# Shaping a minibinder against a methionine sulfoxide reductase

Our target is a bacterial peptide-methionine (R)-S-oxide reductase, a type of enzyme that repairs oxidized methionine in proteins.

Target sequence: MNRRTLLAGFLALPALPVMSRLSLADTHEVGMSFEPLDVPHSFWKDKVSAEAFEVLFEEATERPDSSPLDKVYDAGTYICAACYLPLFRSEDKFDSGTGWPSFTQPIKGHMGTKQDFKLIWPRTEYHCARCGGHQGHVFKDGPPPTGERWCNNGVALRFVPENETLPELRA

We start from this 79-residue minibinder: MEVFKQFKKEIKAAVEKSIIKPDVPIGDRLNTIIERMSLELGDMKKNGASSEDIESLEELIEIAKNSQLSIIIRYLAEQ

The two are predicted to dock like this:
């Protein structure tokens, strides 16, 4: 958790030690612990749709405007379609105009990244940190406050409305 | 064809934004447009579009992928 140490050396209080102050307004951290999965990609073939499998485990890109999640702005959580790890919060979703669901940032610690050289311009690929399933690419042309656009394949996500309990992680 | 004109308009807009805000890499503004053009090109080939339309979109993709801003600007002005 996030705390600031103050220069508090003038006071010798017997109370709690001075710690970094946790901001209650810092809603972007989920705080979920998980272990990376050690399963072959074929494990997922009968658990997700064929289209989701191609995106998650064969790095395909869904067609623009093909996912209904592009138009969803209801409050809730976007979880990995394979392993159900929470990946994005609805408050970080924005309309990028690209035809793909887009976010200003992921849930901290829940994405892995790698460089992608499929185009001559290097891209930063990102994937679910738990199952390794490909999710999309992140760019620096996004809106404030992050300046980032996390461009996601909607078929690789599942939306869970805020009034529903998140499913247990799958695997 | 109309989709070709729309992509040229989008590339022009991305280039103009890159001039105004040069701290964002031009590739980050162009990559998603290039991905959309590549998918459209695949559809054109599957649907038997004319060789002229296919070659025109292939050329636009190549210019967007491999050219400095000044070259992209000049290409778009040549309509």
């Amino acid at each position: 958790m996030n705390r600031r140490t103050l220069l508090a050396g003038f006071l010798a209080l017997p109370a709690l030690p001075v710690m970094s102050r946790l901001s209650l307004a810092d809603t972007h951290e989920v705080g979920m612990s998980f272990e990376p999965l050690d399963v072959p990609h074929s494990f997922w073939k009968d658990k997700v749709s064929a289209e989701a499998f191609e995106v998650l485990f064969e790095e395909a890109t869904e067609r623009p405007d093909s996912s209904p999640l592009d138009k969803v702005y209801d409050a809730g959580t976007y979880i990995c379609a394979a392993c159900y790890l929470p990946l994005f919060r609805s408050e970080d979703k924005f309309d990028s105009g690209t035809g793909w669901p887009s976010f200003t940032q992921p849930i901290k610690g829940h994405m892995g990244t790698k460089q992608d050289f499929k185009l001559i311009w290097p891209r930063t690929e990102y994937h679910c940190a738990r199952c390794g399933g490909h999710q999309g690419h992140v760019f620096k042309d996004g809106p404030p406050p992050t300046g980032e656009r996390w461009c996601n394949n909607g078929v690789a996500l599942r939306f869970v409305p805020e009034n529903e309990t998140l499913p247990e992680l799958r695997a | 064809m109309e989709v070709f004109k729309q992509f040229k308009k989008e590339i022009k807009a991305a280039v103009e934004k890159s001039i105004i805000k040069p701290d964002v890499p031009i590739g980050d503004r162009l990559n998603t447009i290039i991905e959309r053009m590549s998918l459209e090109l695949g559809d054109m080939k599957k649907n038997g579009a004319s060789s002229e339309d296919i070659e025109s979109l292939e050329e636009l993709i190549e210019i967007a992928k491999n050219s400095q801003l000044s070259i992209i600007i000049r290409y778009l002005a040549e309509q």

The site on the target is mostly loops: Thr61 through Pro64; Gly97, Thr98 and Trp100; Leu119 through Trp121; and Lys140 and Asp141. Strands contribute Arg123, Phe139 and Arg149. The binder meets this surface with its second helix.

Every structure and outcome here is a model prediction, and experiments might tell a different story. Each candidate makes one swap in the baseline, meaning the best design so far, and is compared with it.

## 1. K65T

We begin on the binder's third helix with K65T, where the lysine only grazes the target's Ile120 and Trp121. Per the model, this swap probably does not alter affinity. Threonine grazes the same pair, suggesting that neither side chain contributes much from here. The baseline stays.

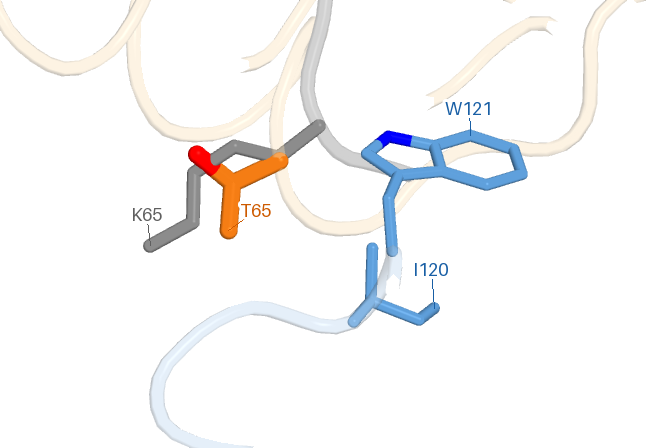
K65T beside the target's Ile120 and Trp121, with the old side chain in gray, the new one in orange and target residues in blue. In every panel, a dashed line is a polar contact in that particular model; some don't hold up in repeat predictions, and the text doesn't count them.

## 2. R29K

Now to the second helix for R29K. The binder's Arg29 makes only faint contact with the target's Asp141. The predicted result is a setback, and the model can no longer place the binder confidently. Lysine preserves the charge, and such a faint original contact does not explain the loss. We keep arginine.

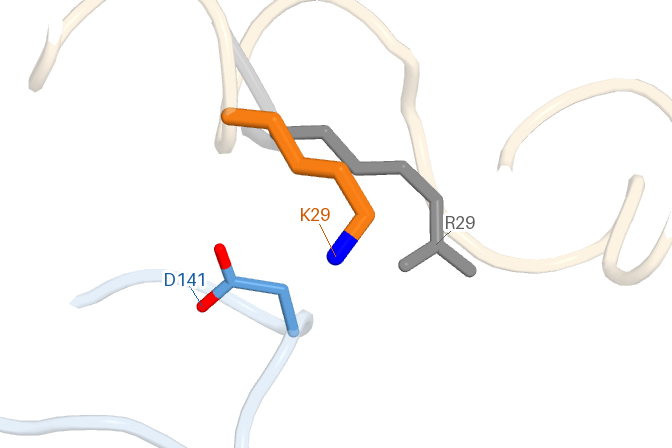
R29K with the target's Asp141.

## 3. D28E

Next door is D28E. The binder's Asp28 rests on the target's Phe139 and hydrogen-bonds to the backbone of Lys140, while its own backbone bonds to Arg149.

Modeling suggests that, with this swap, the binder loses a great deal of affinity. No reliable pose emerges. Glutamate offers the same acidic group one carbon farther out, so the likely issue is geometry: a hydrogen bond to backbone leaves little room for adjustment. Aspartate stays.

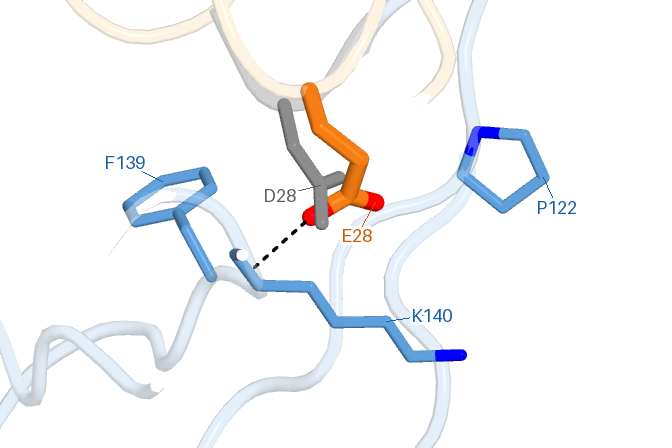
D28E among the target's Pro122, Phe139 and Lys140.

## 4. T32V

One helical turn along, we try T32V. The binder's Thr32 sits against the target's Thr98 and Trp100 and hydrogen-bonds to Arg149.

In this prediction, the swap renders the binder far less sticky, and its placement becomes uncertain. Valine has nearly the shape of threonine, with a methyl in place of the hydroxyl. That points to the hydrogen bond as the missing piece, and we keep threonine.

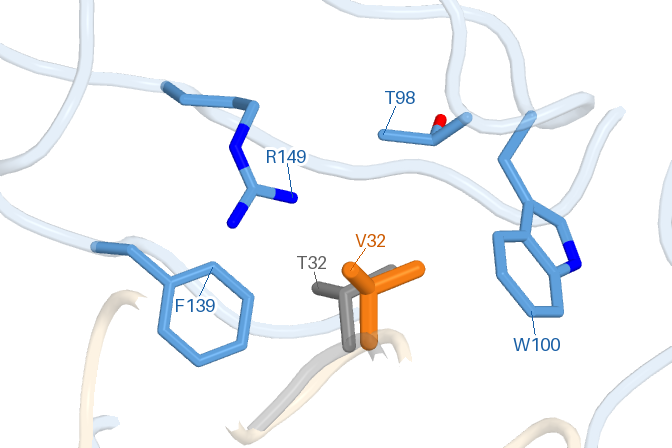
T32V with the target's Thr98, Trp100, Phe139 and Arg149.

## 5. N31T

With N31T, we replace a binder asparagine that lies against the target's Leu119, Arg123 and Phe139. Per the model, the swap probably boosts affinity.

Threonine keeps all those contacts and adds a hydrogen bond to the target's Trp121, although the binder's Ile26 loses its packing on that ring. A compact side chain offering both a methyl and a hydroxyl may suit this partly greasy, partly polar spot. This candidate becomes the baseline.

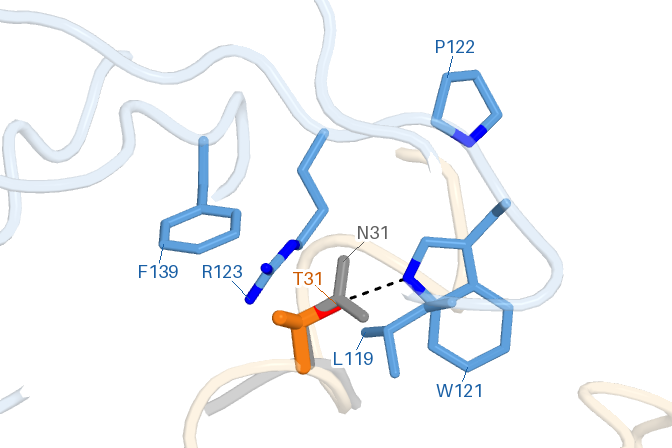
N31T surrounded by the target's Leu119, Trp121, Pro122, Arg123 and Phe139.

## 6. R29W

R29W puts a large aromatic ring where the binder's arginine brushes the target's Asp141. In summary, the prediction is a major setback.

Tryptophan does pack against Asp141, but the binder's Asp28 loses its backbone bond to the target's Arg149, and its Arg36 comes away from the target's Pro64. A bulky, uncharged ring is plausibly a poor neighbor for an aspartate and may nudge the helix. The baseline is unchanged.

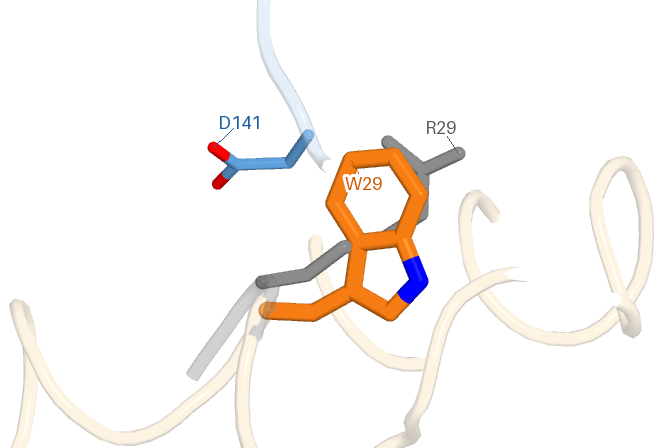
R29W next to the target's Asp141.

## 7. D28T

For D28T, recall that the binder's Asp28 touches the target's Phe139 and bonds with Lys140 and Arg149. Modeling suggests that the binder loses much of its affinity, and again there is no trustworthy pose.

Threonine is polar, but it is uncharged and branches close to the backbone. Taken with glutamate, it suggests that this position needs aspartate's particular combination of reach and acidic group. We leave Asp28 in place.

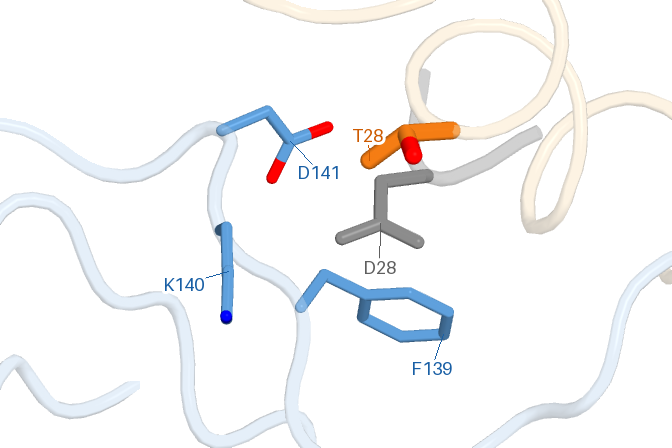
D28T with the target's Phe139, Lys140 and Asp141.

## 8. L39F

Farther along the helix comes L39F. In our baseline, Leu39 just skims the target's Glu62, Arg63, Pro64 and Trp100. As modeled, the swap renders the binder much stickier.

Phenylalanine packs along the whole stretch from Thr61 to Pro64. Its broad, flat ring probably fills space that leucine leaves open, and proline is a good partner for an aromatic face. Notice that a loop rich in polar residues can still offer a packing surface. We carry Phe39 forward alongside Thr31.

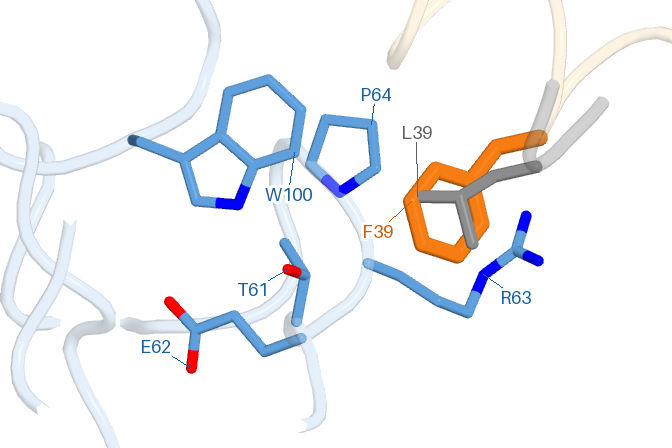
L39F with the target's Thr61, Glu62, Arg63, Pro64 and Trp100.

## 9. S38K

S38K changes a binder serine that has no consistent contact with the target. Per the model, affinity probably stays about where it is.

Lysine reaches just far enough to brush the target's Leu119, while the binder's Glu35 loses its salt bridge to the target's Arg123. Either both effects are small or they offset each other. We stay with serine.

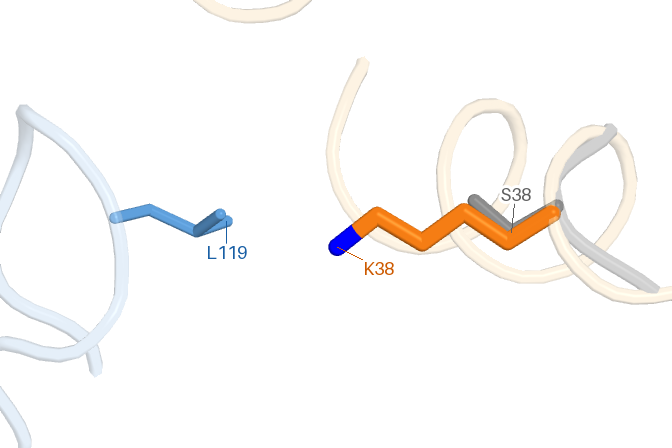
S38K near the target's Leu119.

## 10. F39H

Now consider F39H, which replaces the binder ring lying along the target's Thr61 through Pro64. The computed verdict is a setback.

Histidine holds on to Arg63 and Pro64 but gives up Thr61 and Glu62. Its ring is smaller and more polar, so aromatic character alone appears insufficient. Phenylalanine stays.

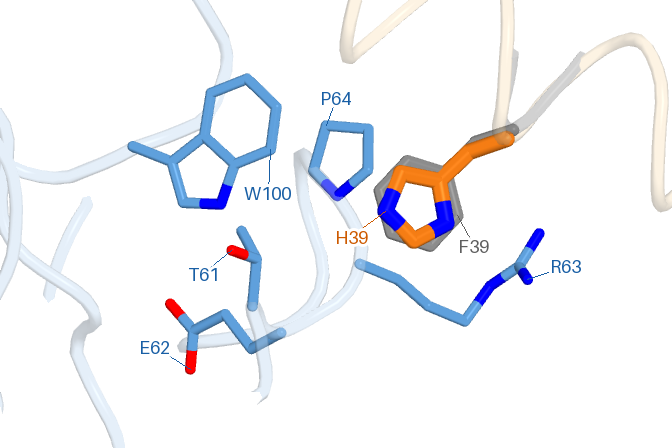
F39H with the target's Thr61 through Pro64 and Trp100.

## 11. F39I

F39I puts a branched aliphatic side chain in place of that same phenylalanine on the Thr61 to Pro64 loop. Modeling suggests that the binder loses affinity.

Isoleucine packs only on the target's Pro64 and Trp100. Meanwhile, the binder's Glu35 trades its salt bridge with Arg123 for packing and a hydrogen bond at the target's Thr61. Leucine, histidine and isoleucine all engage this loop less fully than phenylalanine, which likely explains why we keep the larger ring.

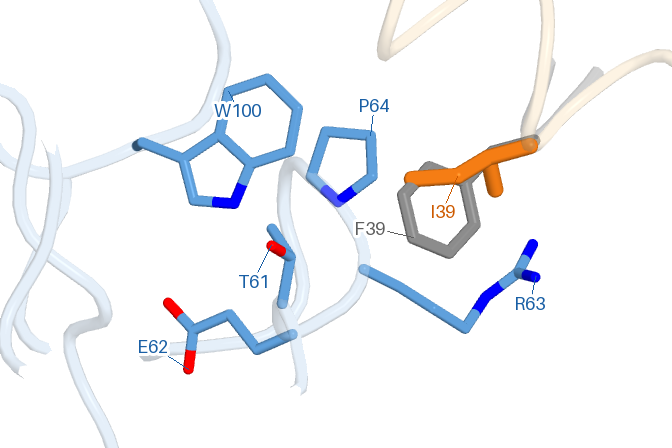
F39I with the target's Thr61 through Pro64 and Trp100.

## 12. L30V

L30V shortens a binder leucine that leans on the target's Trp121. In the prediction, the swap leaves the binder no more or less sticky. Valine reaches the same ring, so either hydrophobic side chain seems adequate. The baseline keeps leucine.

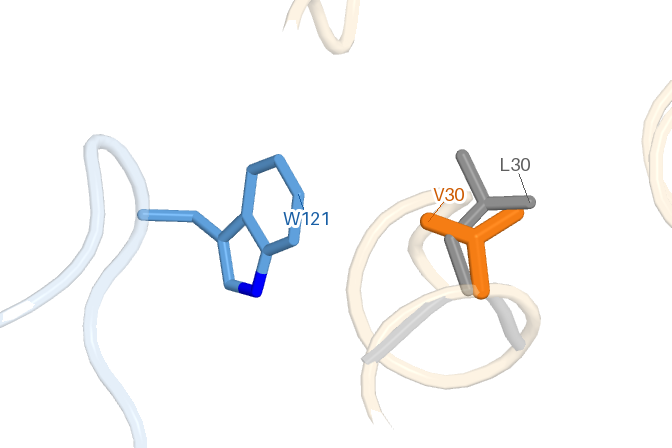
L30V beside the target's Trp121.

## 13. T32V

We return to T32V, now with Thr31 and Phe39 in the binder. Thr32 still packs on the target's Thr98 and Trp100 and bonds to Arg149. Per the model, the swap probably lowers affinity.

This time we have a pose to inspect: valine retains the packing and loses the hydrogen bond. The binder's Arg36 gains a salt bridge to the target's Asp65 and a bond to the backbone of Thr98, apparently without making up the difference. The hydroxyl seems to matter in both backgrounds, so threonine stays.

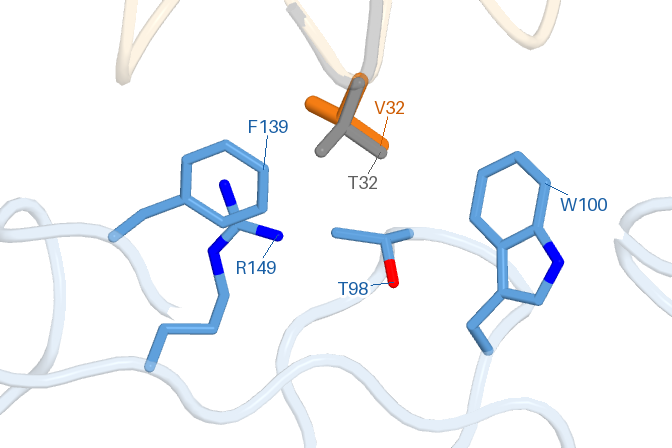
T32V with the target's Thr98, Trp100, Phe139 and Arg149.

## 14. G27L

G27L adds a side chain where the binder's glycine scarcely meets the target's Trp121. In summary, the model predicts an improvement.

Leucine packs on the tryptophan, and its neighbors adjust. The binder's Val24 moves from Asp141 to Trp121, Pro25 picks up Asp141, and Asp28 gains a hydrogen bond to Trp121 while losing its backbone bond to Arg149. The binder's Leu30 comes off the ring.

Covering that aromatic surface probably helps, and leucine also favors a helix more than glycine does. This candidate is our new baseline.

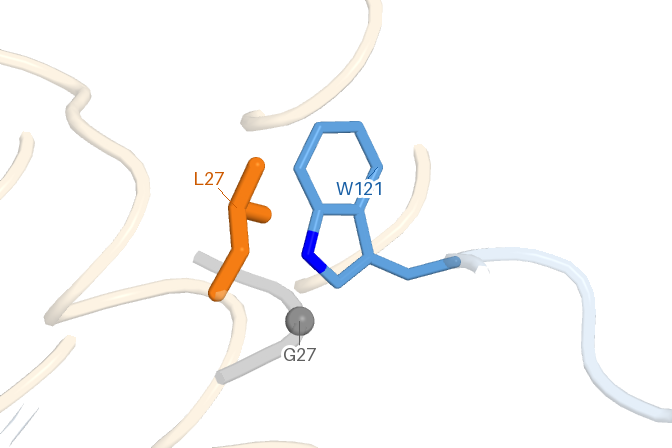
G27L with the target's Trp121.

## 15. R29K

We revisit R29K in a different setting: the binder's Arg29 now packs against the target's Asp141 and forms a salt bridge with it. Modeling suggests that the binder retains its affinity.

Lysine reproduces both interactions, so in this arrangement either positive side chain seems to serve. The same swap was a predicted loss in the starting design, a reminder that an outcome depends on its background. Arginine remains in the baseline.

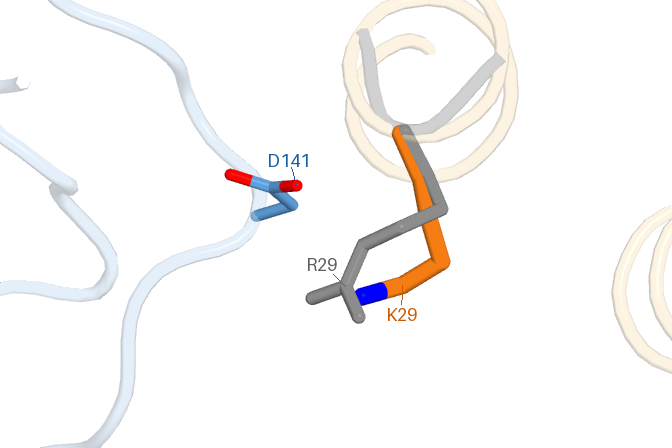
R29K with the target's Asp141.

## 16. D43A

D43A replaces a binder aspartate that forms a salt bridge with the target's Arg63. By the model's estimate, the binder ends up about as sticky as before.

Alanine makes no lasting contact, while the binder's Glu35 regains its salt bridge to the target's Arg123. That may compensate, or the bridge at the edge of the interface may simply be worth little. We keep aspartate.

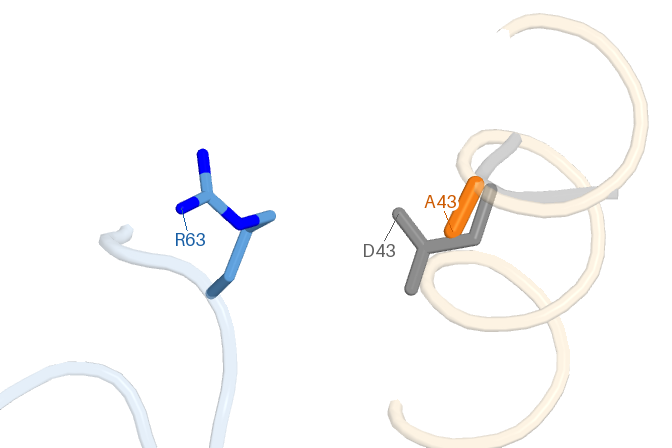
D43A near the target's Arg63.

## What this target wants

Our best design carries N31T, L39F and G27L. It is predicted to bind far better than the start, with a confidently modeled interface.

Final sequence: MEVFKQFKKEIKAAVEKSIIKPDVPILDRLTTIIERMSFELGDMKKNGASSEDIESLEELIEIAKNSQLSIIIRYLAEQ

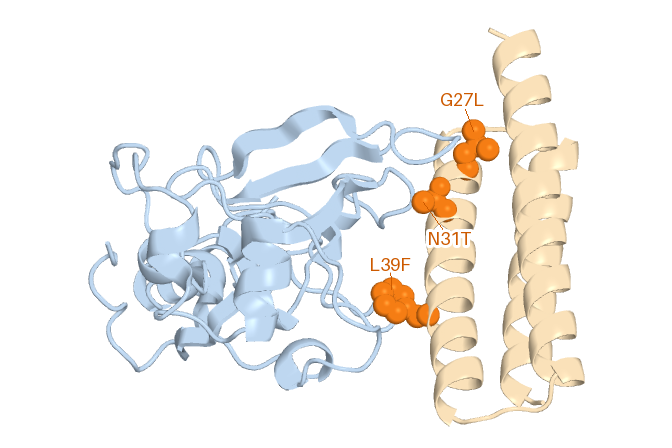
The final complex, with the target in pale blue, the binder in pale orange and side chains that differ from the start as orange spheres.

So what do the predictions favor? At the center of the binder's second helix, they favor precise polar partners: Asp28 bonding to the target's Trp121 and the backbone of Lys140, and Thr32 bonding to Arg149. Threonine is also preferred over asparagine at position 31, although in the final model it only packs on the target's Arg123, so its earlier hydrogen bond may not be the whole reason.

On either side, they favor hydrophobic coverage. The binder's Phe39 spans the target's Thr61 through Pro64 and Trp100, while Leu27 covers Trp121. The third helix adds Leu69, Ile72 and Tyr75 around the target's Ile120 and Trp121, though no swap tests them. Position 29 suits a positive charge facing the target's Asp141, and binder positions 30, 38, 43 and 65 tolerate the swaps tried.

The predictions argue against glutamate or threonine at 28, losing the hydroxyl at 32, tryptophan at 29, and smaller side chains at 39. They favor keeping the central hydrogen bonds intact and filling the open space around them.